# Mutating a minibinder against a Bacteroidota LTD domain-containing protein

The target is an LTD domain-containing protein from Bacteroidota, or possibly one domain of it.

Target sequence: MTQSRSTVPSRGSRAQFERRVSQLPDETRARLAKGELQAADAAFYVVKSVAGSRSQKMLRDDDNKVVGISNLSSGKLEKGSYFLLDGITLLAGTAGEGETAHDVNFNVLPDFIRNGQFELSANNTTIIDGASLELFNTSGQDVAVGHYTLDNPKMIDEQKAIELNLEWGADAPAGTFIKAILRGSVVTKA

Starting binder sequence: SKVERAIRVLRRVLEIVDRAGANPAARKMVESALRFAERVAAAGEPEDPETVRKIFYLLRDLGQIYEPDKANELNEDNAERLADAAERKLQ

Predicted starting complex, target first:
């Protein structure tokens, strides 16, 4: 790799993963180098209705994998998988009469939700406690809509619950859905 | 039929919501799901699997309001749980 500008973060799958890898324990890095582990970009997602509510736990024990709704069961990684979380995207959209979560066009959070707050926990430890959802306002920025990059990526262990809890000050209108995307790299046995 | 069962459940939920005077956005979701299921039943055609699946997705979306920890367990065989959950939440 001959890039003189590699100190600037990039969103390429391999290059971004290699920067994240430098944050892993030496043992894990050695196993990756030997080919005993493999790594891939990951974007876990979940969609929830928030209609009539002022809060939502985006990840729950009863979450199932359903294409278009979620690719993460039970709010946690499967056995044998670890996840280096480096960002979260939050989007919202509205379903019309007779439409389900599958039909929603997801875009920016509405102001009344964005004026709210969120909590992020993993590995039985609070990572972010009560921060403003305004952090997900990417208007005028050169990043994906609704994306918040963690200053310090967090390694999440296998089978540990990830909790992303949102709250805001007004009842959400009928048909309101929120989509959360957890972005980073998954590490598994090769 | 599965559609008729969903209609009975949704009518129960609407009664519970109306009795409790519960928030209008949730009521509108229930009413919209009910109207959709009723239109499907009124068409009088054989139940299309995709349409039945959509009705039960609507029930699961409502379950995220009334029984959020167990909404994904809702199915054709236990749909009445939605109304039971609404009763518990709105008492």
């Amino acid at each position: 790799m001959t890039q003189s500008r590699s100190t600037v973060p990039s969103r390429g799958s391999r290059a971004q993963f290699e920067r994240r890898v430098s944050q892993l324990p030496d043992e894990t890095r050695a196993r990756l180098a030997k080919g005993e582990l493999q790594a891939a970009d990951a974007a876990f997602y979940v969609v929830k209705s928030v209609a009539g509510s002022r809060s939502q736990k985006m990840l729950r024990d009863d979450d199932n994998k359903v294409v278009g709704i979620s690719n993460l069961s039970s709010g946690k990684l499967e056995k044998g998988s670890y996840f280096l979380l480096d960002g979260i995207t939050l989007l919202a959209g509205t379903a019309g009469e007779g439409e389900t979560a599958h039909d929603v066009n997801f875009n920016v959070l509405p102001d009344f939700i964005r004026n709210g707050q969120f909590e992020l926990s993993a590995n039985n430890t609070t990572i972010i406690d009560g921060a403003s959802l305004e952090l997900f306002n990417t208007s005028g920025q050169d990043v994906a809509v609704g994306h918040y990059t963690l200053d310090n990526p967090k390694m999440i262990d296998e089978q540990k619950a990830i909790e992303l809890n949102l709250e805001w000050g007004a009842d959400a209108p009928a048909g309101t859905f929120i989509k959360a995307i957890l972005r980073g790299s998954v590490v598994t046995k090769a | 039929s599965k559609v008729e069962r969903a209609i009975r459940v949704l009518r129960r939920v609407l009664e519970i919501v109306d009795r409790a005077g519960a928030n209008p956005a949730a009521r509108k979701m229930v009413e919209s799901a009910l109207r959709f299921a009723e239109r499907v039943a009124a068409a009088g055609e054989p139940e299309d699997p995709e349409t039945v699946r959509k009705i039960f997705y609507l029930l699961r979306d409502l379950g995220q309001i009334y029984e959020p920890d167990k909404a994904n367990e809702l199915n054709e065989d236990n749909a009445e749980r939605l109304a039971d959950a609404a009763e518990r939440k709105l008492q």

All structures and binding outcomes here are computer predictions, not measurements.

## Round 1: M29A

The M29A mutant is predicted to bind the target more avidly than the starting design. Met29, in the binder's second helix, lies against target Ala51 and Ala174. The alanine keeps the contact with Ala174 but no longer reaches Ala51, and binder Ala25 loses its own contact with Ala174.

Lost contacts don't readily explain a gain. One possibility is that a long, flexible methionine is more than these target loops comfortably accommodate, while alanine is compact and suits a helix. M29A is carried forward in the running best.

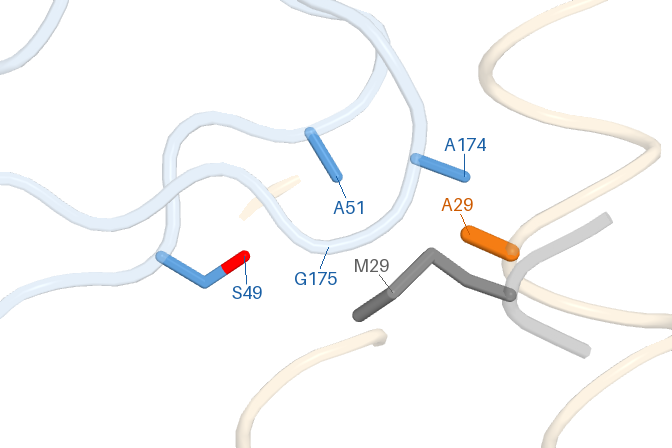
M29A near target Ser49, Ala51, Ala174 and Gly175, with the old side chain in gray, the new one in orange and target residues in blue. Here and below, any dashes link polar atoms that lie close in one sampled model; the text follows the consensus of the predictions, so the two can differ.

## Round 2: Q64N

After Q64N, the binder is expected to bind far more loosely than the running best. Gln64 sits in the binder's third helix and rests against Ser49, on a target strand. With asparagine there, no reliable bound arrangement emerges, so there are no new contacts to inspect.

Asparagine keeps the amide but is a methylene shorter and less comfortable in a helix. Reach may therefore matter here as well as polarity. Gln64 stays.

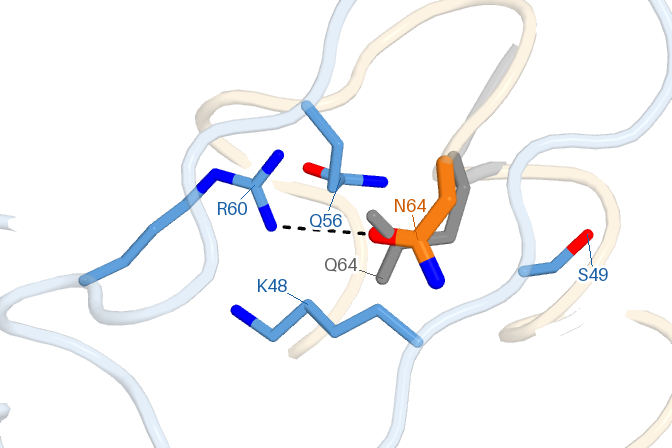
Q64N with target Lys48, Ser49, Gln56 and Arg60.

## Round 3: F36L+Y57N

Introduced into the binder, F36L+Y57N gives a predicted affinity that is severely compromised. In the running best, Phe36 of the second helix lies on target Gly98, and Tyr57 of the third helix lies on target Thr100 and His102. The double mutant cannot be placed on the target with any confidence.

Both mutations remove an aromatic ring, and with it a broad surface that can cover neighboring target residues. Either could be responsible, since this round cannot separate them. Neither is kept.

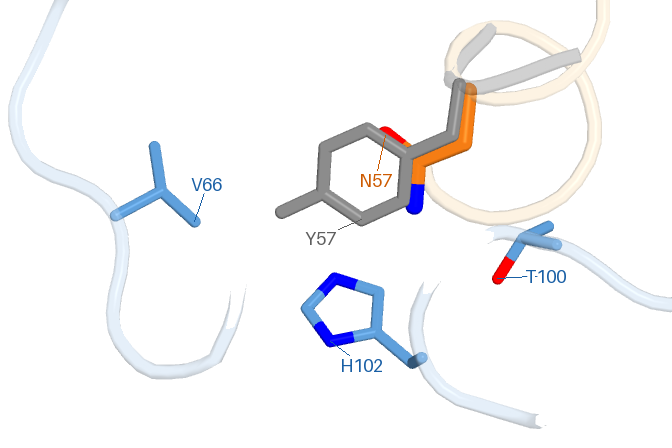
Y57N with target Val66, Thr100 and His102, the variant laid onto the earlier design's pose.

## Round 4: F36I

F36I is predicted to be a large loss for binding. The contact between binder Phe36 and target Gly98 gives way to a complex too uncertain to interpret, this time with Tyr57 untouched.

Glycine has no side chain, so a flat ring can lie close against its backbone. Isoleucine is hydrophobic too, but it is smaller and branched, and probably cannot cover the same patch. The running best keeps Phe36.

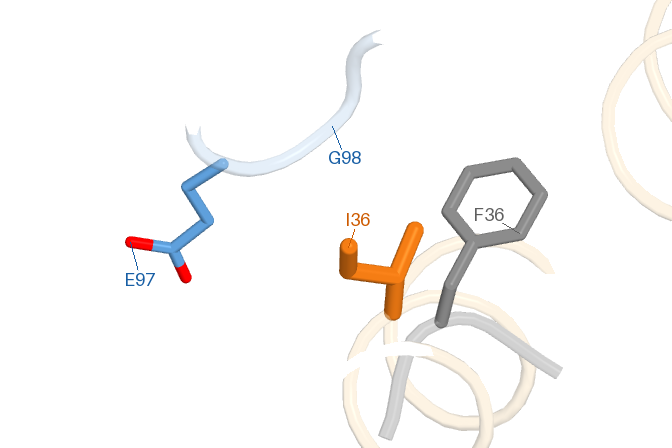
F36I beside target Glu97 and Gly98.

## Round 5: K70R

Against the target, K70R is expected to make for a better binder. Position 70 lies in the binder loop after the third helix, and both lysine and arginine only graze target Asp62.

The contacts therefore don't account for the gain. Arginine retains the positive charge and spreads it over a guanidinium group, which may suit this acidic target loop, but no new salt bridge appears. K70R joins M29A in the running best.

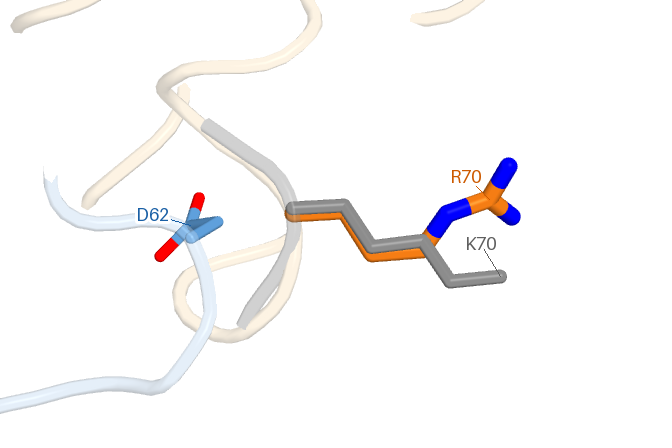
K70R beside target Asp62.

## Round 6: A25G

The predicted effect of A25G on binding is unfavorable. Ala25, early in the binder's second helix, sits against target Pro173. Glycine only brushes Gly52, Ala172, Pro173 and Ala174 of the target, and farther away binder Asn72 stops packing against target Asp62.

The alanine methyl seems to supply a small but useful nonpolar contact with the proline ring. Glycine removes it and may also loosen the helix. Ala25 is retained.

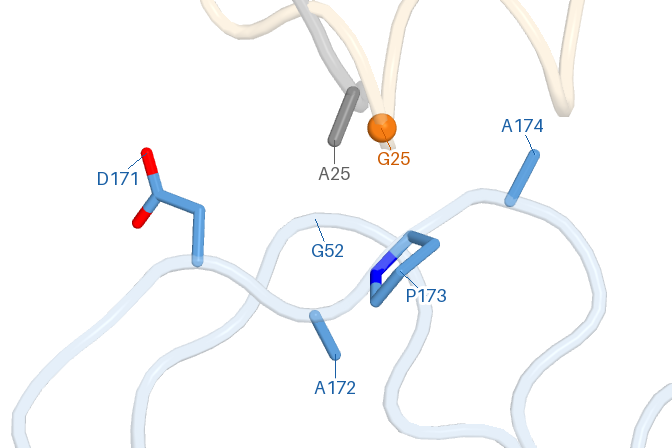
A25G with target Gly52, Asp171, Ala172, Pro173 and Ala174.

## Round 7: A71P

The A71P mutant is expected to bind the target less avidly than the running best. Ala71, in the binder loop, hydrogen bonds through its backbone to target Asp62. Proline gives up that bond and leans on target Arg60 instead.

The neighbors rearrange as well. Binder Arg70 gains a salt bridge with target Asp61 and packs against Asp62, and binder Asn72 gains a hydrogen bond to target Asp63. However, binder Asp69 loses its salt bridge with target Arg60.

Proline has no backbone NH to donate and restricts the loop's shape, and the new contacts apparently don't compensate. The mutation is dropped.

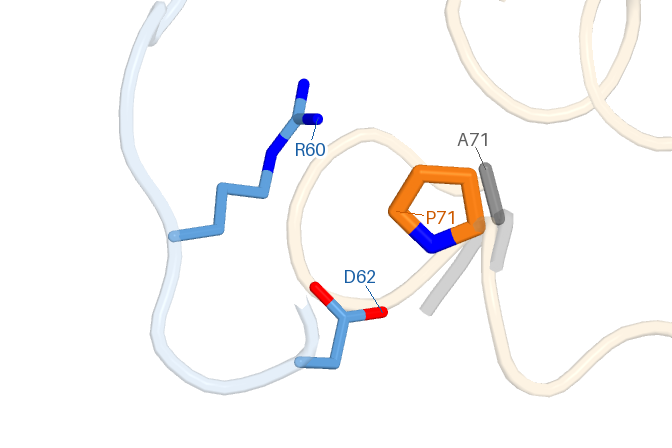
A71P with target Arg60 and Asp62.

## Round 8: A26R

After A26R, the binder is predicted to bind more loosely. Ala26, in the second helix, makes only glancing contact with target Gly52. Arginine lies against that glycine and hydrogen bonds to its backbone and to target Ser53.

Elsewhere along the helix, though, binder Ala29 loses target Ala174, and binder Arg35 loses its salt bridge with target Glu97. The bulky side chain may nudge the helix out of place, so that local gains cost more than they return. Ala26 stays.

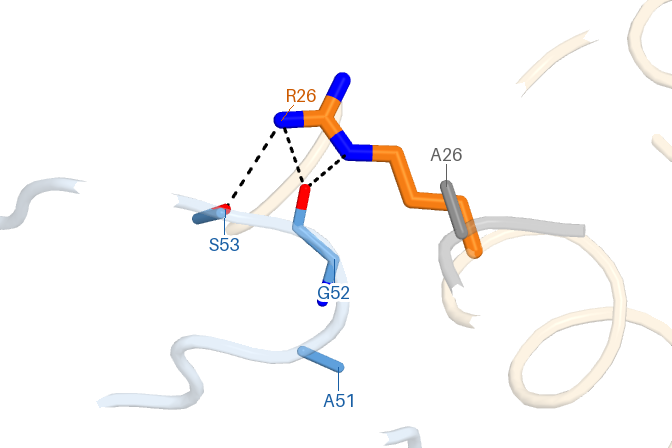
A26R with target Ala51, Gly52 and Ser53.

## Round 9: Q64L

Introduced into the binder, Q64L gives a computed affinity that is badly compromised. In the current running best, Gln64 both rests on target Ser49 and hydrogen bonds to target Gln56. The leucine variant finds no convincing position on the target.

Leucine is a good helix former, but its side chain cannot hydrogen bond. Taken with round 2, this suggests that the site needs a polar group held at the right distance. The running best is unchanged.

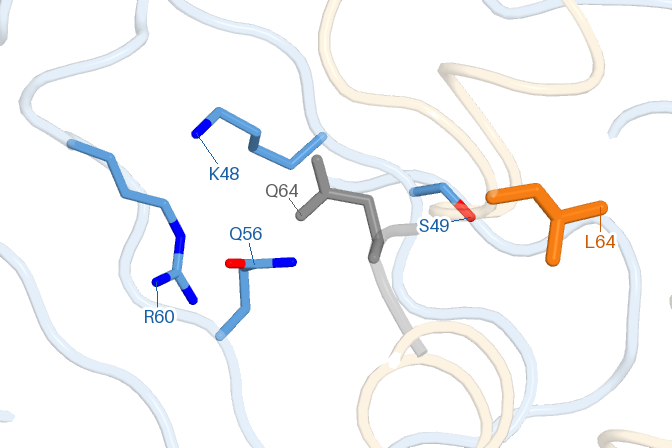
Q64L with target Lys48, Ser49, Gln56 and Arg60, the variant laid onto the earlier design's pose.

## Round 10: F36Q

F36Q is modelled as a heavy loss for binding. Replacing the binder ring that covers target Gly98 with a flexible polar side chain again leaves no trustworthy complex.

Isoleucine and glutamine have now each been tried alone with the same result, and leucine fared similarly alongside Y57N. What all three lack is a large, flat aromatic face, which is probably what this patch favors. Phe36 remains.

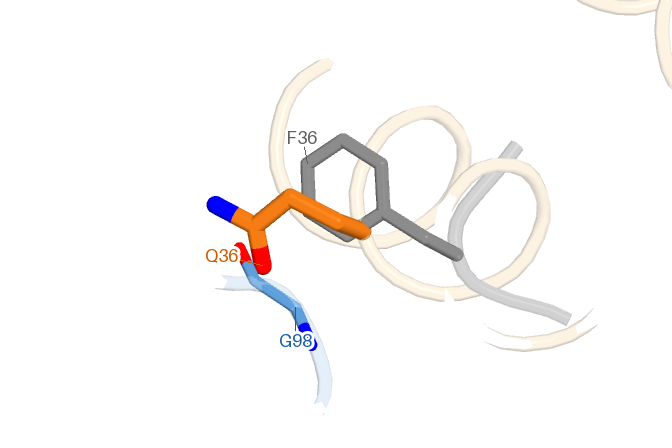
F36Q beside target Gly98.

## Round 11: Q64K

Against the target, Q64K is predicted to make for a much worse binder. Where Gln64 meets target Ser49 and Gln56, lysine holds no consistent contact, and the binder adopts a different pose.

Lysine has enough length, but its side chain cannot accept a hydrogen bond, and it brings a positive charge toward target Lys48 and Arg60. Repulsion may add to the cost of losing the amide. The mutation is not kept.

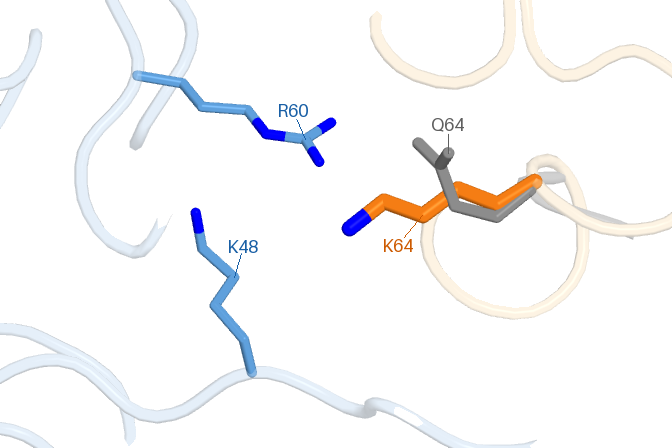
Q64K with target Lys48 and Arg60, the old binder laid onto the new pose.

## Round 12: E45R+E47D

The expected effect of E45R+E47D on binding is favorable. Both positions lie in the loop between the binder's second and third helices, and neither has a lasting contact with the target before or after.

The contacts offer no explanation. E45R reverses a charge and E47D shortens an acidic side chain, so an indirect effect on the loop or on overall electrostatics is possible. Neither can be credited alone, and both enter the running best with M29A and K70R.

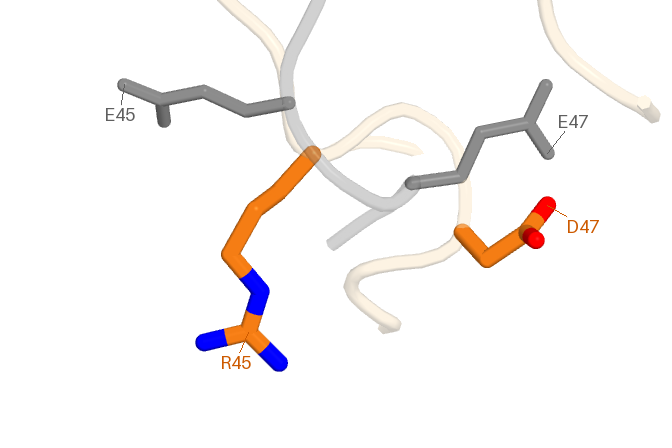
E45R+E47D, with no target residue close enough to be drawn.

## Round 13: Q64N

The Q64N mutant, now made on the updated running best, is predicted to bind the target far less avidly. This time there are contacts to read: binder Asn64 hydrogen bonds to target Arg60, whereas Gln64 engages target Ser49 and Gln56.

The shorter amide can find a partner, then, but apparently not one that replaces the originals. This supports the idea that glutamine's reach matters, and Gln64 stays.

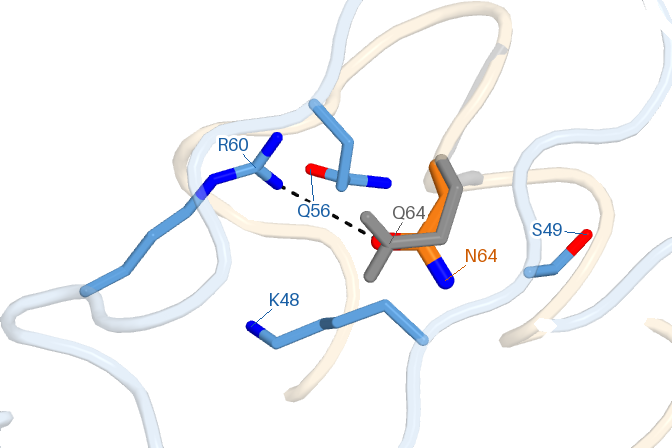
Q64N with target Lys48, Ser49, Gln56 and Arg60.

## Round 14: E67P+N72S

After E67P+N72S, the binder is expected to bind much more loosely. Both positions are in the loop after the third helix, and residue 67 has no stable target contact as either glutamate or proline. Asn72 packs on target Asp62 and hydrogen bonds with it, including through its own backbone. Ser72 keeps a bond to the Asp62 backbone but shifts toward target Asp63 and Asn64, hydrogen bonding to the latter.

The changes spread. Binder Asn23 gains packing on target Gly52, binder Arg60 meets target Ile69, and binder Asp61 bonds to the backbone of target Ala101 while leaving Ser49. Binder Ala29 and Arg35 lose target Ala174 and Glu97, respectively.

A stiffer loop, a weaker hold on Asp62, or both could be shifting the binder. The two mutations can't be told apart here, and both are dropped.

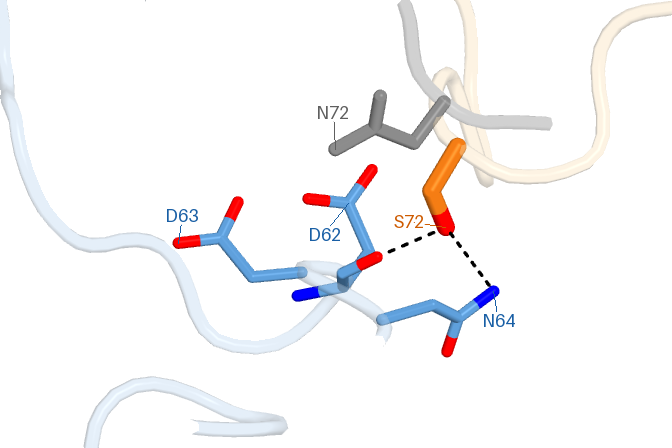
N72S with target Asp62, Asp63 and Asn64.

## Round 15: A71P

Introduced into the current running best, A71P gives a predicted affinity that is strongly compromised. Binder Ala71's backbone hydrogen bond to target Asp62 is replaced by marginal contact. Binder Asp69 again loses its salt bridge with target Arg60, binder Gln64 loses its bond to target Gln56, and binder Arg35 leaves target Glu97.

The drop is larger than in round 7, and none of that round's compensating contacts appear. Both results suggest that this loop needs an available backbone NH at position 71. Ala71 stays.

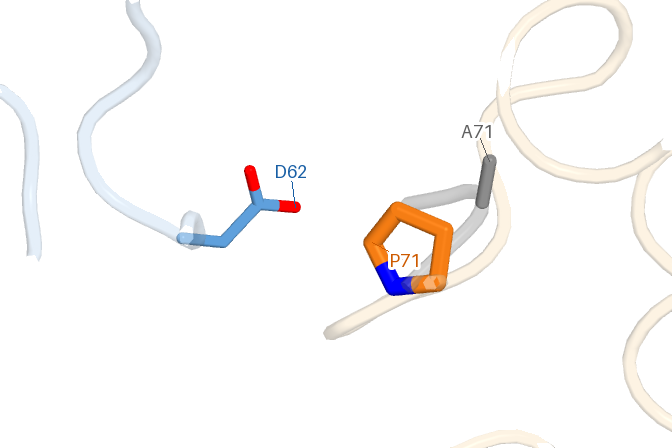
A71P beside target Asp62.

## Round 16: A25G+Q64N

A25G+Q64N is predicted to be a major loss for binding. It removes the binder methyl that meets target Pro173 and shortens the side chain that reaches target Ser49 and Gln56. No dependable bound structure results.

Each mutation was unfavorable alone, and Q64N was much more so. It may well be enough to explain this outcome. Neither is carried forward.

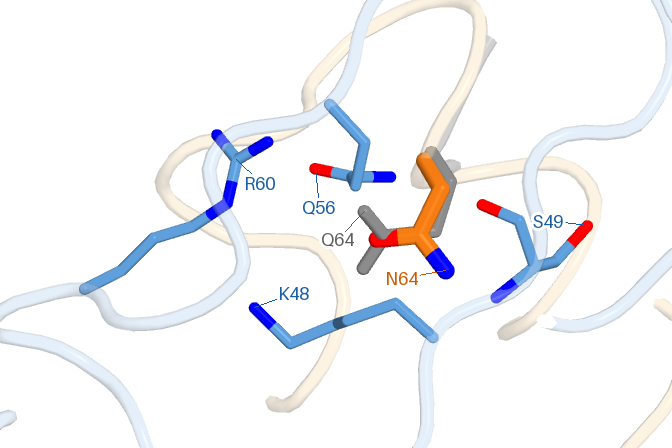
Q64N with target Lys48, Ser49, Gln56 and Arg60.

## The best design

The overall best is the round 12 design, M29A+E45R+E47D+K70R. It is predicted to bind far better than the starting design, and its interface is modelled with confidence.

Final binder sequence: SKVERAIRVLRRVLEIVDRAGANPAARKAVESALRFAERVAAAGRPDDPETVRKIFYLLRDLGQIYEPDRANELNEDNAERLADAAERKLQ

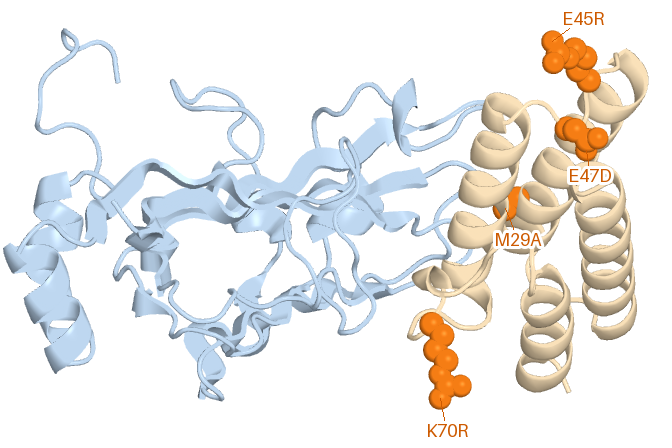
The whole final complex, with the target in pale blue, the binder in pale orange and side chains that differ from the start as orange spheres.

## What this target wants from a binder

The predictions most strongly favor two binder residues: an aromatic Phe36 over target Gly98, and Gln64, whose neutral amide reaches target Gln56 while the residue rests on Ser49. Binder Tyr57 covers target Thr100 and His102, although it was never mutated alone.

Along the second helix, they favor alanine at binder positions 25, 26 and 29, facing the target loops around Gly52, Pro173 and Ala174. Binder Arg35 and Arg39 meet target Glu97, with Arg39 forming the salt bridge in the final model.

In the loop after the third helix, the favored arrangement pairs binder Asp69 with target Arg60, while the Ala71 backbone and Asn72 hold target Asp62. Arg70 and the Arg45 and Asp47 pair are also preferred, for reasons the contacts don't reveal.

The predictions argue against removing the ring at 36, putting a shorter, nonpolar or positive side chain at 64, glycine at 25, arginine at 26, proline at 71, and the E67P+N72S combination. A new local contact is not enough if established ones elsewhere give way.